The binder covered a surface of D,D-heptose 1,7-bisphosphate phosphatase, from Pseudomonadota, that was made mostly of loops, with charged and polar side chains around a tyrosine and a leucine.

Target sequence: MNGKPAVFLDRDGVLNEDRGYVHRWEDFSFLPGAIDALRQLQQQGYLLVVITNQSAVARGLCSEADVLALHERMCAFLREQGIELAGIYYCPHHPQGSVSDYAIVCSCRKPEPGMILRAAREHGIDLSRSLLVGDKLSDLEAGRAAGIPSLYLVVLPGQEKDLTAFPGAEQVSSLEEVVERLSKPQNRMPGS

Starting minibinder, 64 residues: SKNYTAADKRLAERMYVDNSQELGEMLRMFAYSTDKEERAMVMKIIKDIQGELEALRLLLEEMN

Folding the sequences together gives this model.
Amino acid sequence: MNGKPAVFLDRDGVLNEDRGYVHRWEDFSFLPGAIDALRQLQQQGYLLVVITNQSAVARGLCSEADVLALHERMCAFLREQGIELAGIYYCPHHPQGSVSDYAIVCSCRKPEPGMILRAAREHGIDLSRSLLVGDKLSDLEAGRAAGIPSLYLVVLPGQEKDLTAFPGAEQVSSLEEVVERLSKPQNRMPGS
Amino acid sequence: SKNYTAADKRLAERMYVDNSQELGEMLRMFAYSTDKEERAMVMKIIKDIQGELEALRLLLEEMN
Repeated sequence: MNGKPAVFLDRDGVLNEDRGYVHRWEDFSFLPGAIDALRQLQQQGYLLVVITNQSAVARGLCSEADVLALHERMCAFLREQGIELAGIYYCPHHPQGSVSDYAIVCSCRKPEPGMILRAAREHGIDLSRSLLVGDKLSDLEAGRAAGIPSLYLVVLPGQEKDLTAFPGAEQVSSLEEVVERLSKPQNRMPGS
Repeated sequence: SKNYTAADKRLAERMYVDNSQELGEMLRMFAYSTDKEERAMVMKIIKDIQGELEALRLLLEEMN
């Protein structure tokens, strides 16, 4: 029983402001409380893994090199804050994309679990002890398909979603609220 | 038409959800973009996605 627990994190709408196809550092802004939440999750012993669909590549809005450069800047900034990501996994594909090499059906674009499963193999992650935080139902489905029991959906007030298909999943207003719920086990409702 | 399977309907519904999410991302990108050429490219993609969503909407109505 030596597999490590992880928090699987969507990027846009969970870690950073979702400005739509964010691919330049100048457009990347961490959401309030996100850095502190990451630090606390790391302190609790979770590996921090980012999983993100980046179909801007398939749409011709940027290259994979642009995505990698953004993620390198993000990793460097987080390291200055004492936070180490175990990995960042992205999917550059979209079947309706305009760039032929990326206009494919793949196993990594969420809701497919491919990025999660790859991260688990590469980092020795025990998915049954892990949790996922996303802002779309496709994030929750990727987590469920990978066998992650604790699923959190970040929603803005007034934008609550029907989670009937995801019994035990929780709706929160931020990554910071996920941390708050984990620190109060007697008030914890779903995901166990 | 009346020859659609349950699997056909589920696929159309999933495509509708995926295109709706893509539209939202493009609209956000458009709202924050200040580059004239980027805005024009994004608007073209927005119109394409809107066309796909309308076609899917009509298909889903026919399936019911």

The binder's first helix lay against the target loop from E17 to Y21 and reached R59, H94, R109 and K136. Its second helix met target R24, R59 and L61. All structures, and every judgment of whether binding rose, fell or held, came from computation rather than measurement. Each variant was made from the best design so far, called the working design.

## Variant 1: positions 22 and 28

The binder with E to K at position 22 and R to K at position 28 was predicted to underperform the working design by far. On the first helix, E22 had formed salt bridges with target R59 and R109, and R28 with target D18. The variant could not be placed reliably. A lysine facing arginines was probably repelled, although the mutations were not separated.

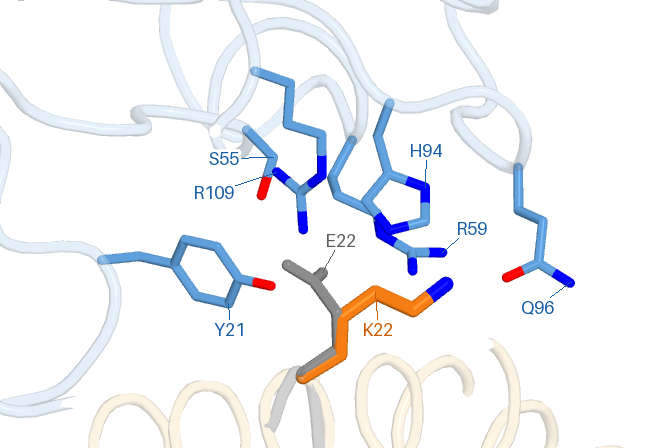
E to K at position 22, overlaid on the earlier pose, with the old side chain gray, the new one orange and target residues including R59 and R109 blue. The close-ups each come from a single predicted structure, whose polar contacts are dashed; the discussion ignores those that don't recur across predictions.

## Variant 2: position 28

For R to E at position 28, the computed call was greatly weakened binding. The arginine had paired with the side chain of target D18, hydrogen-bonded to its backbone and rested against target R19. No dependable pose emerged for the glutamate variant, plausibly because it set one negative charge against another.

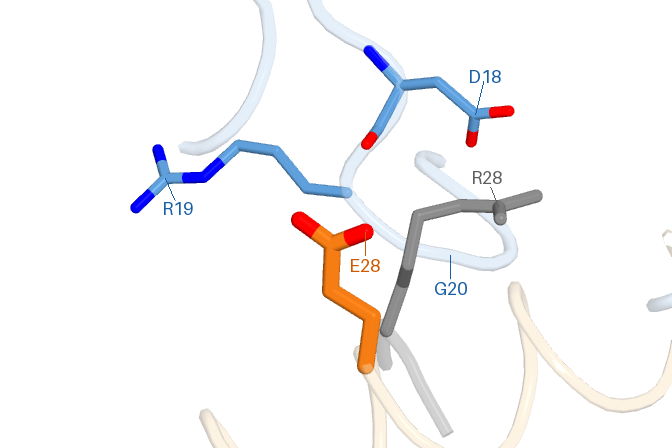
R to E at position 28, beside target D18, R19 and G20.

## Variant 3: positions 38 and 45

The thing to know about E to D at position 38 with I to Y at position 45 is that the pair sharply weakened the predicted interaction. On the second helix, E38 had bridged to target R24, while I45 lay against target R59 and L61. The new arrangement was uncertain. The shorter acid may have fallen out of reach, the tyrosine may have been too bulky, or both.

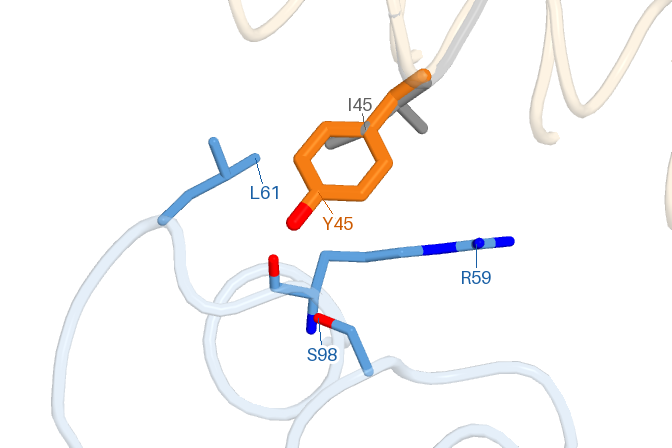
I to Y at position 45, overlaid on the earlier pose near target R59, L61 and S98.

## Variant 4: position 26

So, M to A at position 26 versus the working design: the variant was predicted to bind far tighter. The first-helix methionine had pressed against target Y21, R59 and L61, whereas alanine only grazed Y21. Binder E25 lost its salt bridge to target K136 and came near target D12, but gained contact with G20 and a hydrogen bond to the Y21 backbone. Removing bulk probably let the helix settle against this loop. The mutation was carried forward.

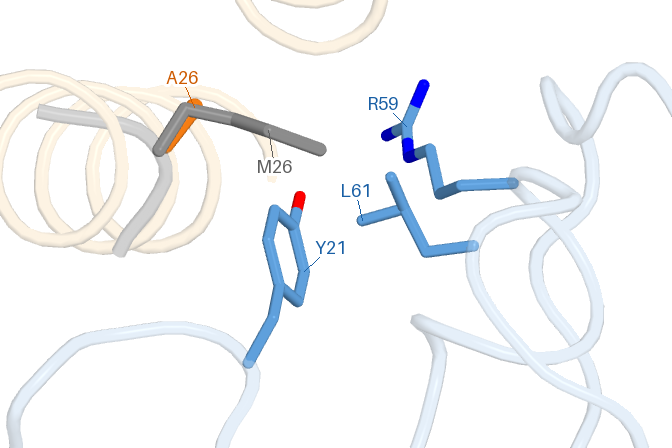
M to A at position 26, beside target Y21, R59 and L61.

## Variant 5: position 26

The binder with A to E at position 26 fell far short of the working design in predicted binding. Alanine had just brushed target Y21, and the variant had no trustworthy pose. Glutamate presumably restored the crowding and put a charge beside target Y21 and L61.

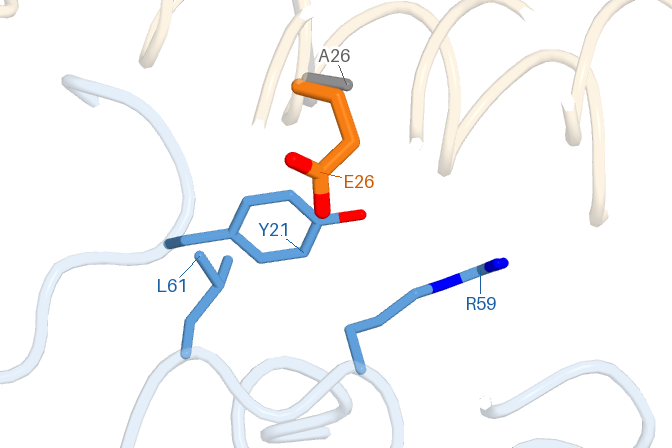
A to E at position 26, overlaid on the earlier pose near target Y21, R59 and L61.

## Variant 6: position 28

For R to P at position 28, computed binding was about unchanged. Proline gave up the salt bridge and hydrogen bond to target D18 and only skimmed R19 and G20, while binder E25 lost contact with G20. The arginine's bonds therefore seemed dispensable in this background, suggesting that glutamate's earlier cost came from its charge. The working design kept R28.

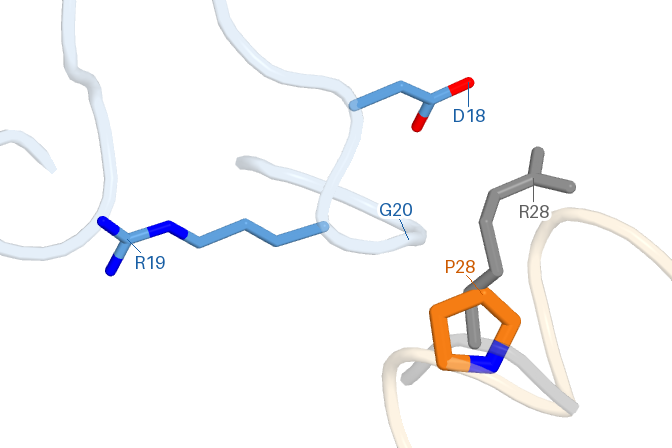
R to P at position 28, beside target D18, R19 and G20.

## Variant 7: position 22

The point about E to Y at position 22 is that it severely weakened the modelled interaction. Besides bridging target R59 and R109, the glutamate had hydrogen-bonded to Y21 and S55 and leaned on H94. No reliable pose was found, but a large neutral ring seemed a poor substitute for a carboxylate in this positive pocket.

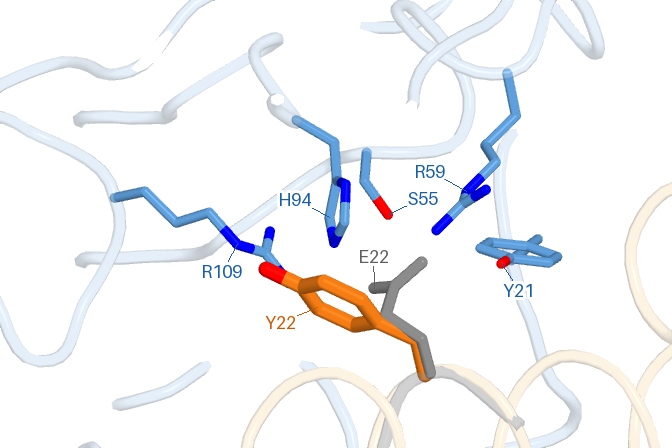
E to Y at position 22, overlaid on the earlier pose among target Y21, S55, R59, H94 and R109.

## Variant 8: positions 22 and 32

Against the working design, the variant with E to P at position 22 and Y to K at position 32 was expected to bind far more weakly. Its placement was unresolved. Proline removed the acid that had paired with target R59 and R109 and may have distorted the first helix. Lysine replaced a tyrosine that had hydrogen-bonded to target R19, possibly adding repulsion. Neither effect was isolated.

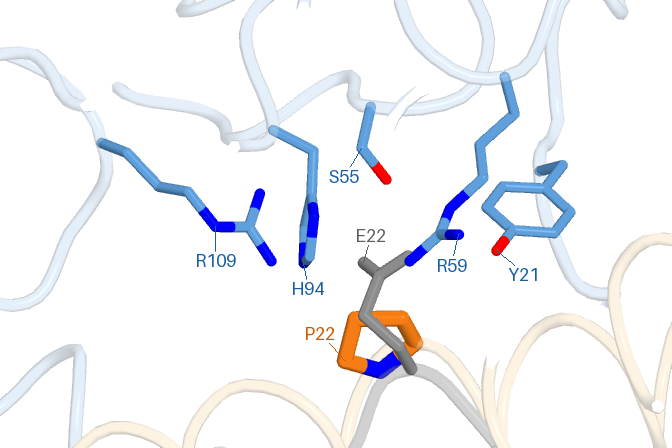
E to P at position 22, overlaid on the earlier pose near target S55, R59 and R109.

## Variant 9: position 29

The binder with M to Q at position 29 was predicted to underperform the working design. This first-helix residue kept its backbone hydrogen bond with target R19 and its contacts with G20 and Y21, but no longer touched L61. Binder E22 also lost its hydrogen bond to target Y21. A polar amide probably suited this largely nonpolar patch less well than methionine.

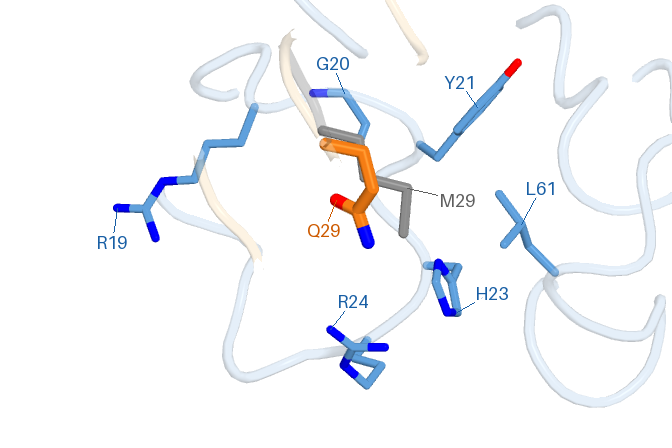
M to Q at position 29, beside target R19, G20, Y21 and L61.

## Variant 10: position 45

For I to R at position 45, the computed call was weakened binding. Arginine still lay against target R59 and L61 and added a hydrogen bond to the R59 backbone. Binder N19 and E22 gained contacts with target R59 and Y21 respectively, while binder M29 left L61. The cost of a long, positive side chain beside R59 may have outweighed the gains.

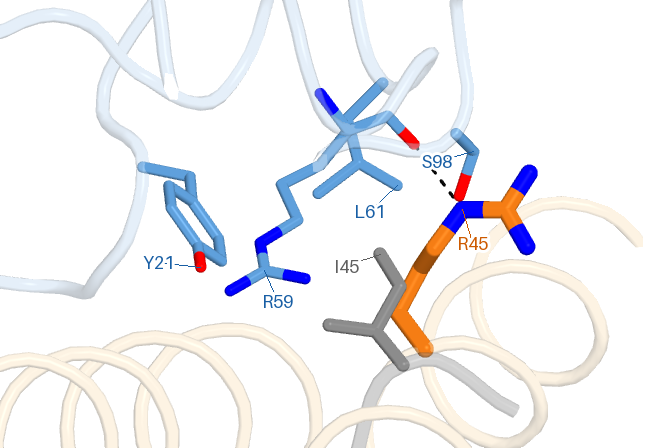
I to R at position 45, beside target Y21, R59, L61 and S98.

## Variant 11: position 52

The thing to know about E to D at position 52 is that it strengthened the predicted interaction. This second-helix side chain became shorter, kept its charge and touched target Q96 both before and after, so the contacts did not explain the gain. D52 joined A26 in the working design.

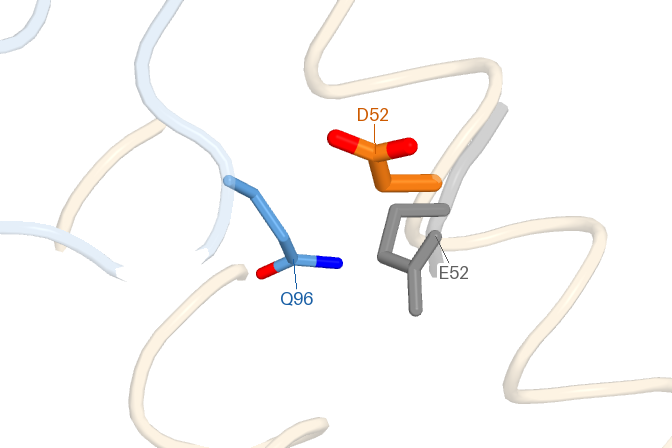
E to D at position 52, beside target Q96.

## Variant 12: positions 18 and 21

So, D to Y at position 18 with Q to Y at position 21 versus the working design: the variant was predicted to bind more weakly. On the first helix, position 18 traded a hydrogen bond to target H94 and a salt bridge with R109 for contact with P111 and S138. The tyrosine at binder position 21 stayed against target K136 and added a hydrogen bond to the L137 backbone. Binder N19 lost its bond to target Q96. The new contacts apparently did not repay the lost polar ones.

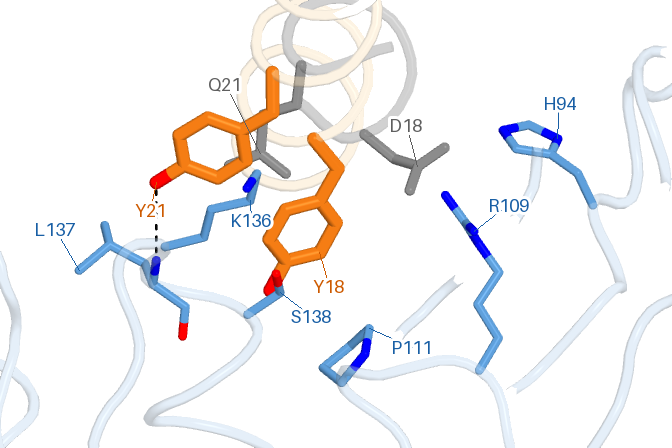
D to Y at position 18 and Q to Y at position 21, among target H94, R109, P111, K136, L137 and S138.

## Variant 13: position 45

The binder with I to E at position 45 trailed the working design by a wide margin in predicted binding. Glutamate touched target R59 and L61, as isoleucine had, though binder M29 lost contact with L61. Since either charge had now scored poorly here, the site seemed to prefer a nonpolar side chain.

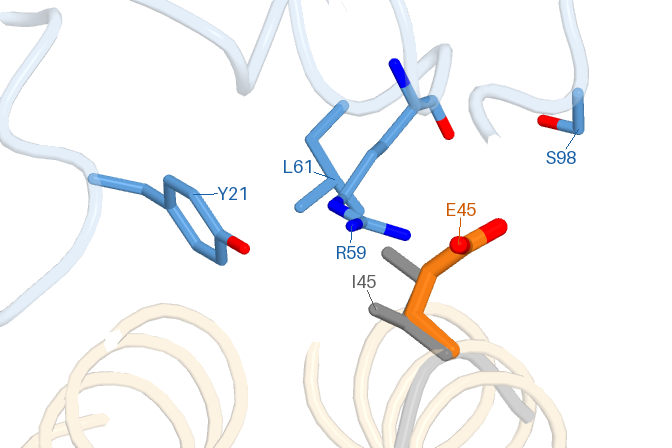
I to E at position 45, beside target Y21, R59, L61 and S98.

## Variant 14: position 22

For E to V at position 22, computed binding was much weaker, and the binder could not be positioned with confidence. Valine's side chain could offer neither hydrogen bonds to target Y21 and S55 nor a charge for R59 and R109. With small and large neutral residues both costly, the missing carboxylate was the likely common cause.

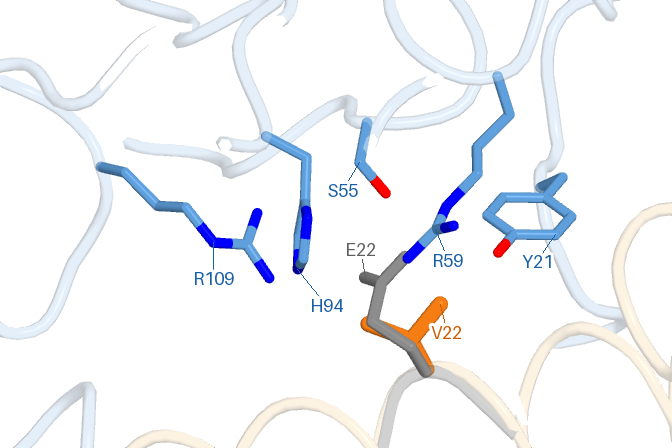
E to V at position 22, overlaid on the earlier pose among target Y21, S55, R59 and R109.

## Variant 15: position 18

The point about D to Y at position 18 alone is that it greatly weakened the modelled interaction. Tyrosine rested on target P111, and the aspartate's bonds to H94 and R109 were gone. As in variant 12, binder N19 lost target Q96, and binder E22 switched from leaning on H94 to hydrogen-bonding with it. That double mutant had suffered less, suggesting that its tyrosine at position 21 partly compensated.

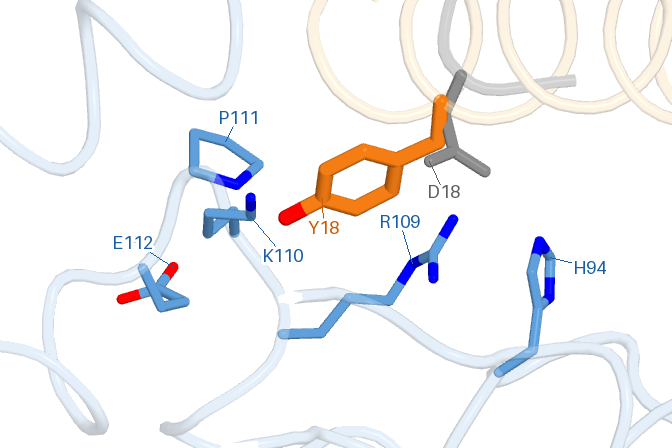
D to Y at position 18, beside target H94, R109 and P111.

## Variant 16: positions 25 and 45

Against the working design, the variant with E to S at position 25 and I to V at position 45 was expected to bind tighter. On the first helix, E25 had sat near the like charges of target D12 and D18. Serine removed that apparent repulsion and still touched target Y21, though it gave up the G20 contact and the bond to the Y21 backbone. Valine stayed against target R59 and L61. The backbone of binder E22 gained a hydrogen bond to target Y21, while binder M29 left L61. Both mutations were carried forward, and neither could be credited alone.

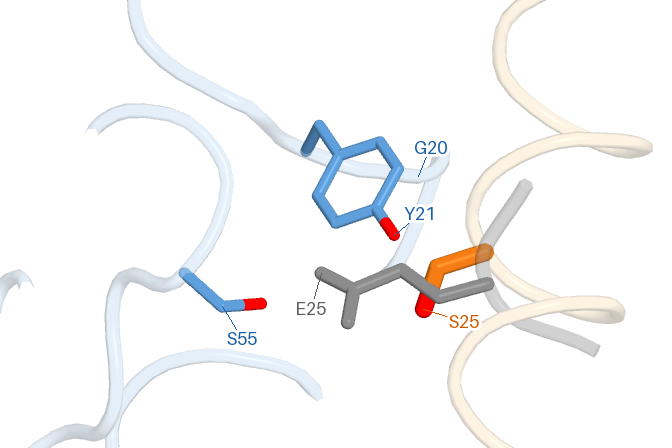
E to S at position 25, beside target G20, Y21 and S55.

## Variant 17: positions 18 and 26

The binder with D to W at position 18 and A to W at position 26 was predicted to underperform the working design by far, and its pose was uncertain. One tryptophan removed the aspartate that had engaged target H94 and R109, and the other put bulk back beside target Y21. Either could have been responsible.

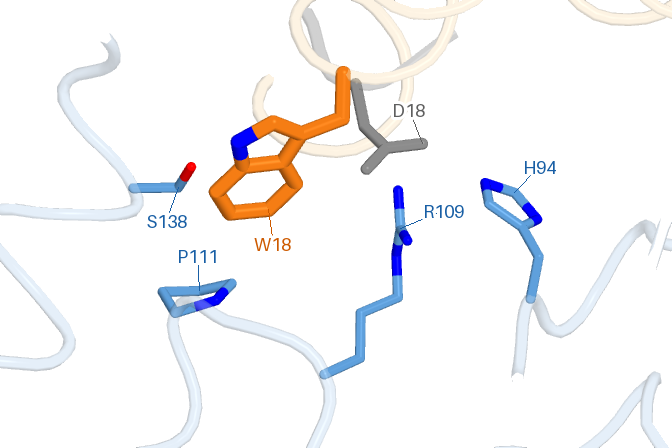
D to W at position 18, overlaid on the earlier pose near target H94, R109, P111 and S138.

## What the target wanted

The best design came from variant 16 and was predicted to bind far better than the start. It combined E to S at position 25, M to A at position 26, I to V at position 45 and E to D at position 52.

Final sequence: SKNYTAADKRLAERMYVDNSQELGSALRMFAYSTDKEERAMVMKVIKDIQGDLEALRLLLEEMN

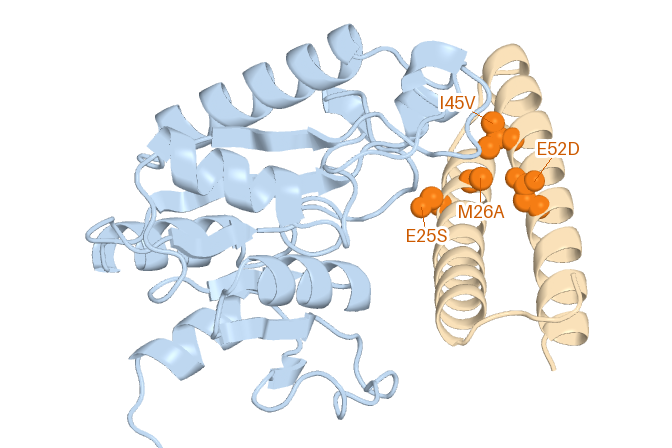
The final complex, with the target pale blue, the binder pale orange and the side chains that differ from the start as orange spheres.

The predictions favored acids facing the target's arginines: glutamate at binder position 22, bonded to target Y21, S55, R59 and R109, and aspartate at position 18, bonded to target H94 and R109. Beside target Y21, they favored alanine at position 26 and methionine at position 29. Serine at position 25 did well together with valine at position 45, where a compact nonpolar side chain seemed to suit target R59 and L61. Aspartate was preferred to glutamate at position 52, for no evident reason.

The predictions argued against replacing the acids at positions 18 and 22, adding bulk at position 26, or placing glutamine at 29, either charge at 45 or an acid at 28, although arginine at 28 was not essential. Across this surface, suitable size and charge appeared to matter more than extra contacts.